# Substitutions in a nanobody directed at a bacterial carbonic anhydrase

The target is a bacterial carbonic anhydrase: MSHICQALVFRCIDFRLRPGERSDLLAGVGYPGDSYDLVSLAGSAKDILSDQPGEVAMIKKQISISLRLHQIKEVIILLHDNCGAYAIADAEAERQKQVADLAKIKEIINQEFPSLGVKSFIIQGTATGNLSLVPIS

The starting nanobody, numbered sequentially along its chain, is: QWQLVESGGGLVQAGGSLRLSCTASGFTESPLPMGWYRQTAGNEREWVAFIRWDIITNYADSVKGRFTISRDNAKNTVYLQMNSLKPEDTAVYYCAAGVETSKVIKLYWGQGTPVTVSS

Here is the predicted structure of the unmutated complex.
């Protein structure tokens, strides 16, 4: 049986994001239920920007595994508001840092994996559990 | 203002077929990512089939080969053709669509259409 899926999703470990699983949060952008691989790490894919080569390599390894084994077409990067991995108290400053990081992450993935699309979102509503997606270009 | 309206549910014997329809109205963008979920009493909704704006389709393993999702953009309608129905397919079937409003994306739901498959 073929094991093909459309995307690999990176998401934070934050337990407050679990209501999004029950509401099938990503279905609204075309990735329902069990249709994607999931890597859950503190800060999502943020470590691809790390000064530590081993941290960078681990993120890239996950992408290459999903591409090889499941023939994914896209990488989805989910950051979220009120994120401890960012440790920025001001919400607007956190958002601006996250948008900047997402642009850098996208560039790295586009260069290393030119066959893959990259889509970026910020999950909002982490503190309330009323989760939604903000698309980031 | 916008709404999703399901139809086509009913009672059918095992081995039979039904075709569900979901008509979307009032949306400013099209085609939307749309699909079907189902729910039995006491359980969470499970996704069944989804069709993306670029016509790529996804199916839950339990329905692959038996159900087909399609769309007619001229009618703003998504269909679920359900063949070889089993009693285990008995559920309320919900249409869902991904809609972006005010730069925020959420999944929106129809009212549901019941399907009963008798043995």
């Amino acid at each position: 049986m073929s094991h093909i899926c459309q995307a690999l999703v990176f998401r934070c470990i934050d337990f407050r994001l679990r209501p999004g699983e029950r509401s099938d949060l990503l279905a609204g952008v075309g990735y329902p239920g069990d249709s994607y691989d999931l890597v859950s790490l503190a800060g999502s894919a943020k470590d691809i920007l790390s000064d530590q080569p081993g941290e960078v390599a681990m993120i890239k390894k996950q992408i290459s595994i999903s591409l090889r084994l499941h023939q994914i077409k896209e990488v989805i990067i989910l950051l979220h508001d009120n994120c401890g991995a960012y440790a920025i108290a001001d919400a607007e400053a956190e958002r601006q840092k996250q948008v900047a990081d997402l642009a850098k992450i996208k560039e790295i993935i586009n260069q290393e994996f030119p066959s893959l699309g990259v889509k970026s979102f910020i999950i909002q509503g982490t503190a309330t559990g009323n989760l939604s997606l903000v698309p980031i270009s | 203002q916008w709404q999703l309206v399901e139809s086509g549910g009913g009672l059918v014997q095992a081995g039979g077929s039904l075709r569900l329809s979901c008509t979307a109205s009032g949306f400013t963008e099209s085609p939307l990512p749309m699909g079907w979920y189902r729910q039995t009493a006491g359980n969470e909704r499970e996704w069944v089939a989804f069709i993306r704006w670029d016509i790529i389709t996804n199916y839950a393993d339990s329905v692959k080969g038996r159900f087909t999702i399609s769309r007619d953009n001229a009618k703003n309608t998504v269909y679920l053709q359900m063949n070889s129905l089993k009693p285990e397919d008995t559920a309320v079937y919900y249409c869902a669509a991904g809609v972006e409003t005010s730069k925020v994306i959420k999944l929106y739901w129809g009212q549901g259409t019941p399907v009963t498959v008798s043995s």

All structures and changes in binding described here come from calculation, not from measurement.

## 1. F50Y and R52K

The mutant carrying F50Y and R52K is predicted to bind far worse than the starting nanobody, which remains the template. In the template's CDR2, F50 rests on target A27 and P32, while R52 lies against target G30. The mutant has no reliable bound structure, so its contacts cannot show whether the added hydroxyl or the shorter cation is responsible.

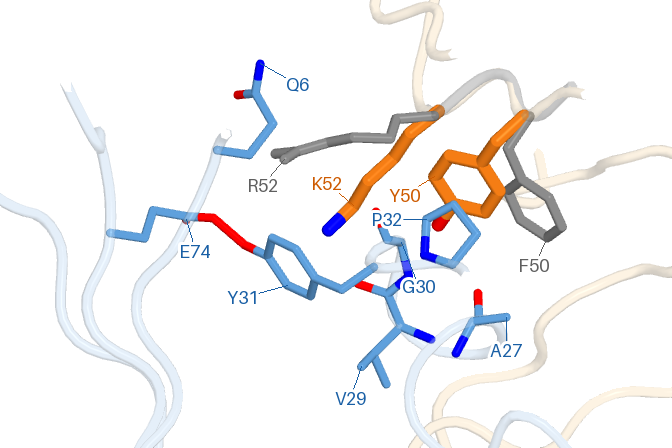
F50Y and R52K overlaid on the template's pose, with old side chains in gray, new ones in orange and target residues, including A27, G30, P32 and E74, in blue. In every panel, a dashed line is a polar contact in that particular model; only those that persist from model to model count as bonds in the text.

## 2. R52M and L107I

Combining R52M with L107I greatly lowers predicted affinity, and neither is kept. Methionine removes a positive charge near target K119, while isoleucine moves the branch point of the CDR3 side chain that meets target A27. Any relief of charge repulsion appears insufficient, and the mutant cannot be placed on the target with confidence.

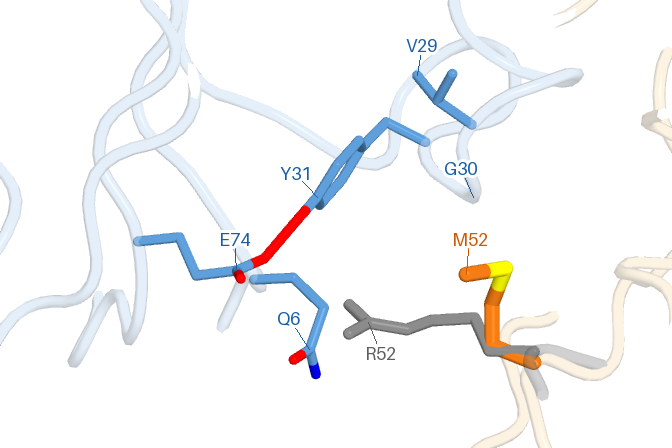
R52M on the template's pose, near target V29, G30, Y31 and E74.

## 3. W53L and G98Q

The pair W53L and G98Q is strongly disfavored by the calculation. In the template, W53 of CDR2 covers target V29 and G30, and G98 of CDR3 just reaches target G28. Leucine offers less surface and glutamine may crowd the target loop, but no dependable model distinguishes these explanations.

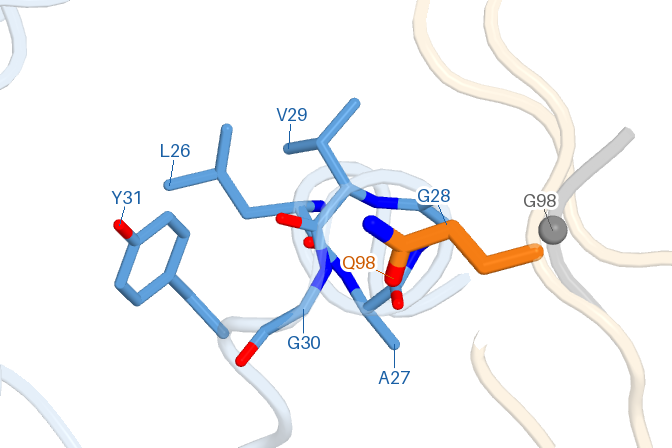
G98Q superimposed on the template's pose, beside target A27, G28 and V29.

## 4. I55G and K103G

With I55G and K103G, predicted binding is improved, and this mutant becomes the template. Binder position 55 has no persistent target contact before or after, and position 103 only grazes target L133, V134 and P135 in either form. Elsewhere, binder I56 settles against target Q6, and binder K106 loses its hydrogen bond to target N130. The glycines may let CDR2 and CDR3 adjust, although their own contacts do not explain the gain.

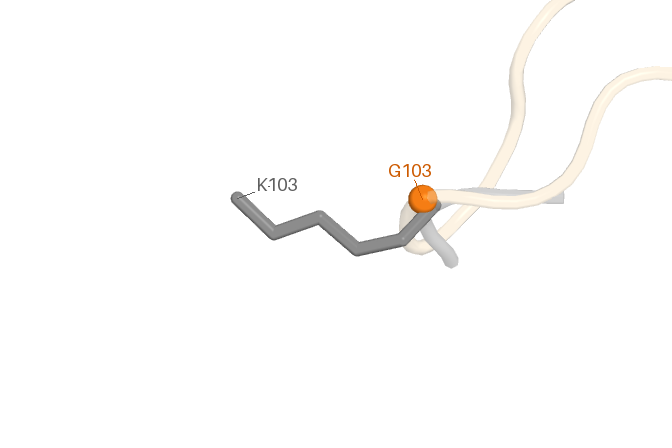
K103G, with no target residue near enough to be drawn.

## 5. G98L and L107T

Together, G98L and L107T are predicted to destabilize the complex severely, so the template stands. Leucine adds bulk where glycine skirted target G28, and threonine puts a smaller, polar group where leucine met target A27. Either could disturb the fit along this short stretch, though the mutant's binding mode is too uncertain to tell.

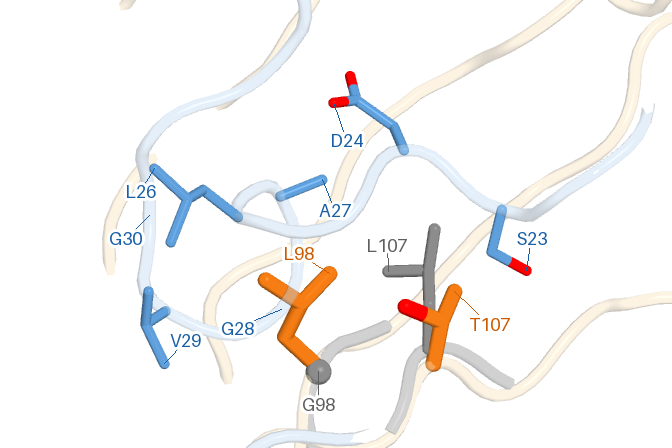
G98L and L107T laid onto the template's pose, with target D24, A27, G28 and V29.

## 6. F50A and I105Y

For F50A with I105Y, predicted affinity is far lower. Alanine removes the ring that lies on target A27 and P32. Tyrosine enlarges a CDR3 residue that sits among target G28, V29 and P135 and shares a backbone hydrogen bond with target L133. No credible complex emerges, and this mutant alone cannot separate the two effects.

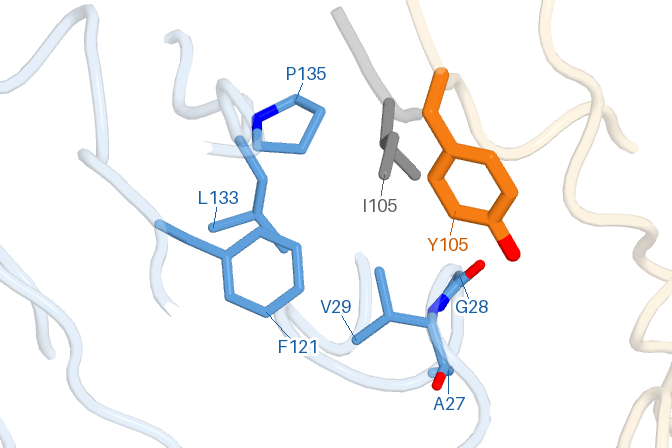
I105Y placed on the template's pose, among target G28, V29, F121, L133 and P135.

## 7. F50L and V104L

F50L and V104L leave predicted binding essentially unchanged and are not carried forward. Binder L50 keeps the contacts with target A27 and P32 and adds G30, suggesting that an aromatic ring is not essential here. Position 104 of CDR3 remains at the margin, brushing target Q124, S132, L133 and V134. Binder P33 closes on target G28, V29 and G30 as binder W53 releases the latter two, so gains and losses may cancel.

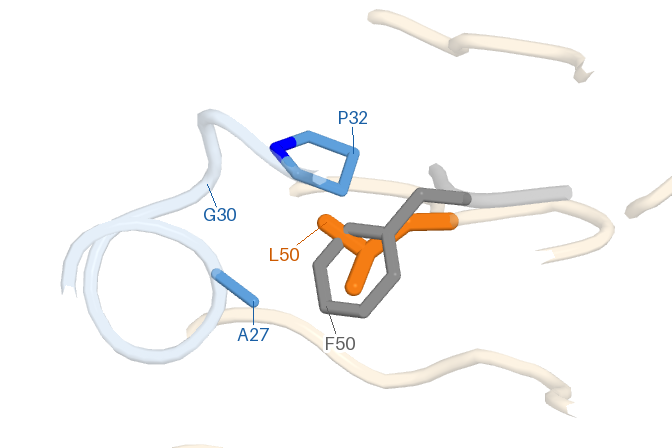
F50L against target A27, G30 and P32.

## 8. F50G and L107F

The calculation heavily disfavors F50G combined with L107F. Both template residues touch target A27: glycine strips away one side chain, and phenylalanine enlarges the other. Extra bulk on one side apparently does not make up for a gap on the other, although there is no trustworthy structure to inspect.

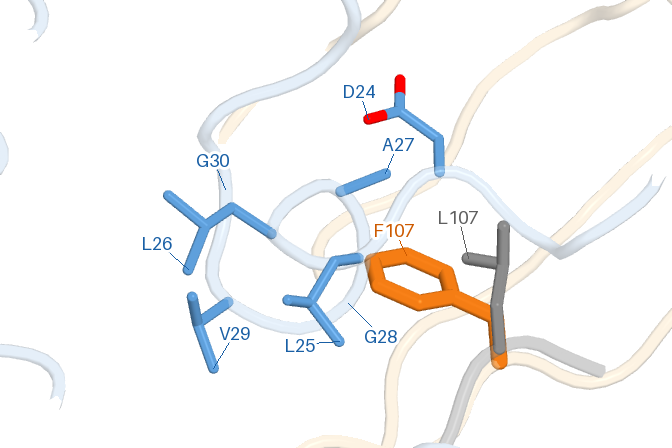
L107F overlaid on the template's pose, alongside target residues D24 to G30.

## 9. F50I and G98D

F50I paired with G98D is predicted to bind much worse, and the template is retained. Isoleucine branches close to the backbone and may fit target A27 and P32 poorly, while aspartate brings a charge next to target G28. The bound arrangement is unresolved. Glutamine, leucine and aspartate at binder position 98 have each accompanied a large loss, which hints at limited room, but none is tested alone.

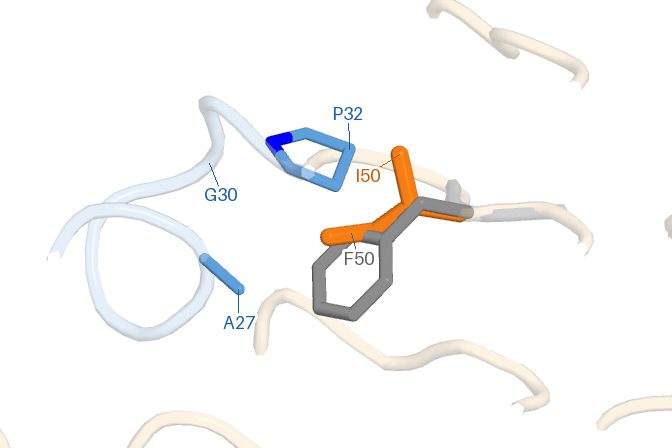
F50I on the template's pose, facing target A27, G30 and P32.

## 10. P33A

The single substitution P33A is predicted to stabilize the complex and enters the template. Proline at this CDR1 position only skims target A27, G28 and G30, whereas alanine packs against target V29. Framework W47 gains a hydrogen bond to target D34 and contact with S35, and binder R52 reaches target V29. In exchange, binder W53 leaves target V29 and G30, and binder Y37 loses its packing on target D24. The smaller, less constrained residue probably lets the nanobody reseat along the target loop.

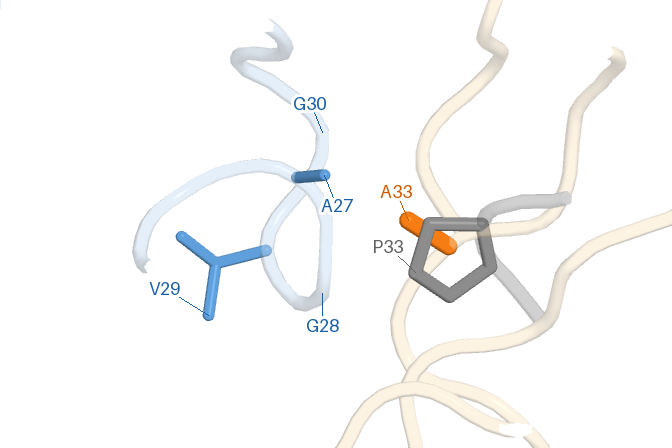
P33A beside target A27, G28, V29 and G30.

## 11. I56L and I105Y

After I56L and I105Y, predicted affinity is about the same, and the template does not change. Binder L56 keeps target Q6 and adds Y31. Binder Y105 retains target V29, F121 and P135 and the backbone bond to L133, but loses G28. New contacts form through binder L32, T57 and V104, while binder R52 disengages from target V29, G30 and Y31. Tyrosine thus seems tolerated, pointing to F50A as the likelier cause of the loss in mutant 6.

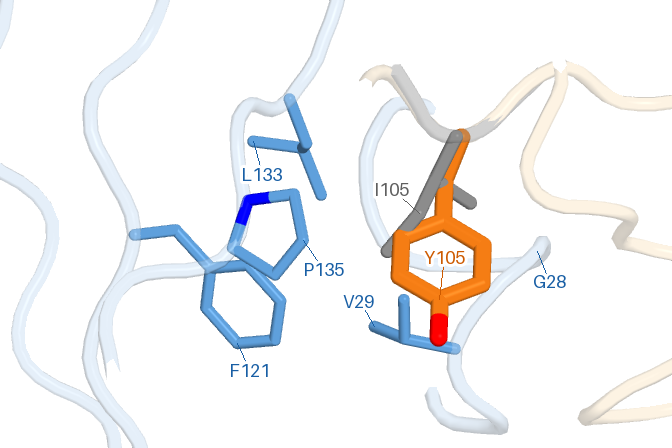
I105Y surrounded by target G28, V29, F121, L133 and P135.

## 12. T57S and I105T

With T57S and I105T, predicted binding is reduced. Binder position 57 makes only glancing contact with target Q6 as either residue. Binder T105 preserves the backbone bond to target L133 and contact with G28, but gives up V29, F121 and P135. A small polar side chain plausibly serves this hydrophobic patch poorly, though T57S may contribute.

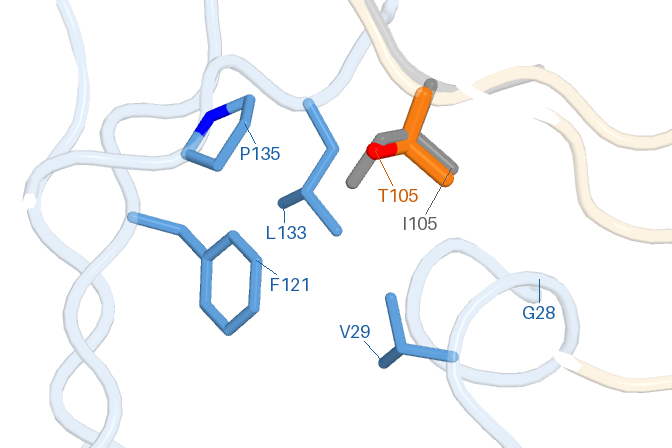
I105T with target G28, V29, F121, L133 and P135.

## 13. A33P and I105V

The mutant bearing A33P and I105V is predicted to bind worse and is set aside. The restored proline loses target V29, and hydrogen bonds from binder W47 to target D34 and from binder N58 to the target G30 backbone disappear. Valine, one carbon smaller than isoleucine, no longer reaches target F121. The result agrees with mutant 10, so the cost of valine itself is uncertain.

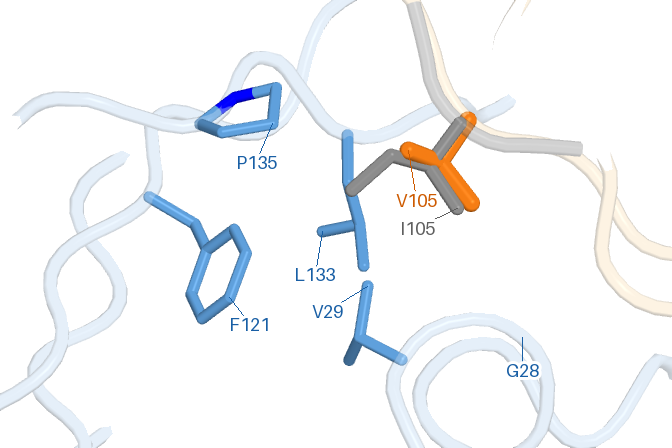
I105V near target G28, V29, F121, L133 and P135.

## 14. I105P

On its own, I105P is predicted to destabilize the complex. Proline still touches target V29 and P135, but loses G28, F121 and the backbone hydrogen bond to L133; binder A33 also parts from target V29. Because proline lacks an amide hydrogen and restricts the main chain, the loss probably reflects both broken backbone pairing and reduced packing.

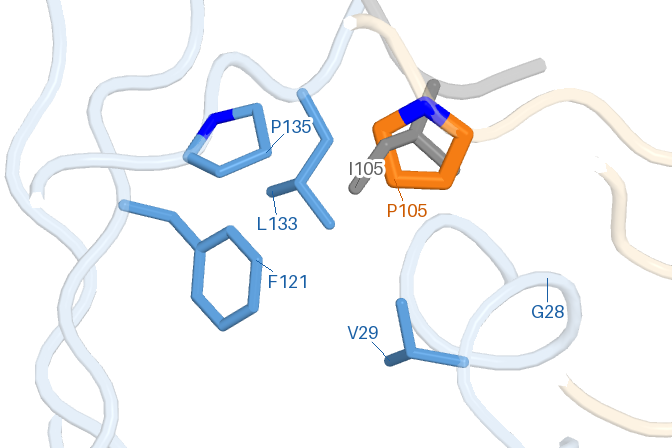
I105P opposite target G28, V29, F121, L133 and P135.

## 15. I56F and N58W

I56F together with N58W is disfavored by the calculation, leaving the template in place. Binder F56 stays on target Q6. Binder W58 keeps the asparagine's hydrogen bond to the target G30 backbone and its contacts with Y31 and S35, adding Q6 and P32. Framework R45 even gains a salt bridge to target E21, although binder I105 loses target G28. These mostly richer contacts do not explain the decline.

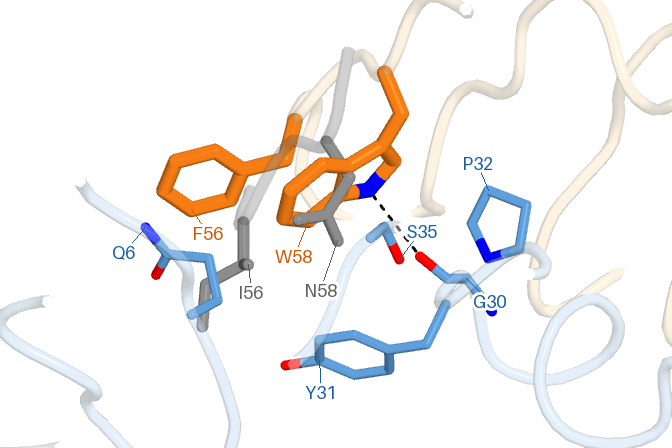
I56F and N58W with target Q6, G30, Y31, P32 and S35.

## 16. R52K and E100Y

For R52K with E100Y, predicted affinity is higher, and both are kept. In the template, R52 touches target V29 and G30, hydrogen-bonds to Y31 and forms a salt bridge with E74, but lies near the like charge of target K119. Lysine keeps the salt bridge and rests on target G30 and Y31 without that close approach. In CDR3, Y100 packs against target P135, which glutamate hardly reached, and binder I56 gains target K73. Less repulsion and a ring against proline may both help, but neither is isolated. The result also makes F50Y the likelier liability in mutant 1, albeit on a different template.

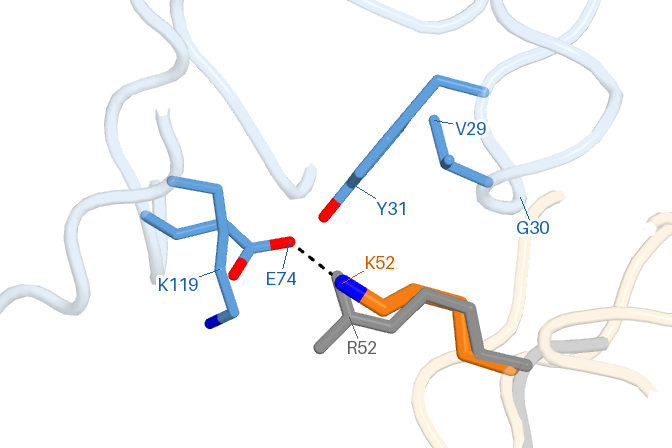
R52K among target V29, G30, Y31, E74 and K119.

## What the predictions favor

The best design is mutant 16, which carries P33A, R52K, I55G, E100Y and K103G and is predicted to bind far better than the start, with a confidently modelled interface.

Its sequence is: QWQLVESGGGLVQAGGSLRLSCTASGFTESPLAMGWYRQTAGNEREWVAFIKWDGITNYADSVKGRFTISRDNAKNTVYLQMNSLKPEDTAVYYCAAGVYTSGVIKLYWGQGTPVTVSS

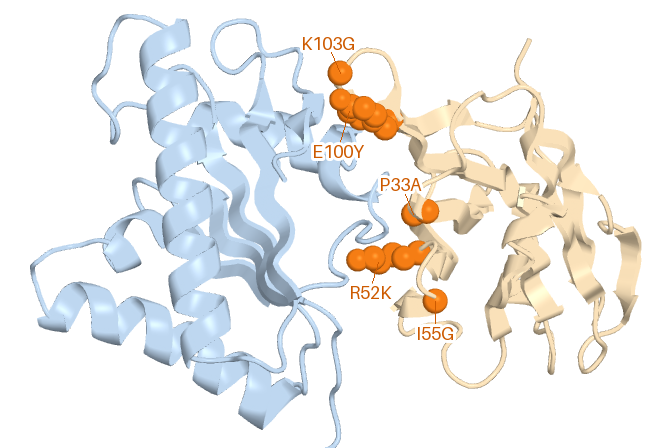
The whole final complex, with the target in pale blue, the binder in pale orange and side chains that differ from the start as orange spheres.

The predictions favor a binder that closely follows target residues A27 to S35. Binder F50 and L107 supply hydrophobic cover for target A27, with leucine apparently acceptable at position 50, and alanine is preferred to proline at position 33, against target V29. Polar contacts surround this core: binder Y37 bonds to target D24, W47 to target D34 and N58 to the target G30 backbone, while a cation at position 52 pairs with target E74. Binder I56 adds packing on target Q6 and K73.

In CDR3, the calculation favors a large hydrophobic residue at position 105 that reaches target V29, F121 and P135 while its backbone pairs with target L133. Binder Y100 and V104 extend this surface over target P135 and S132.

Proline at binder position 105 is disfavored, and smaller side chains there probably are too. Paired substitutions give less direct warnings against replacing binder G98 or L107, putting tiny or β-branched residues or tyrosine at position 50, and placing bulky aromatics at both 56 and 58.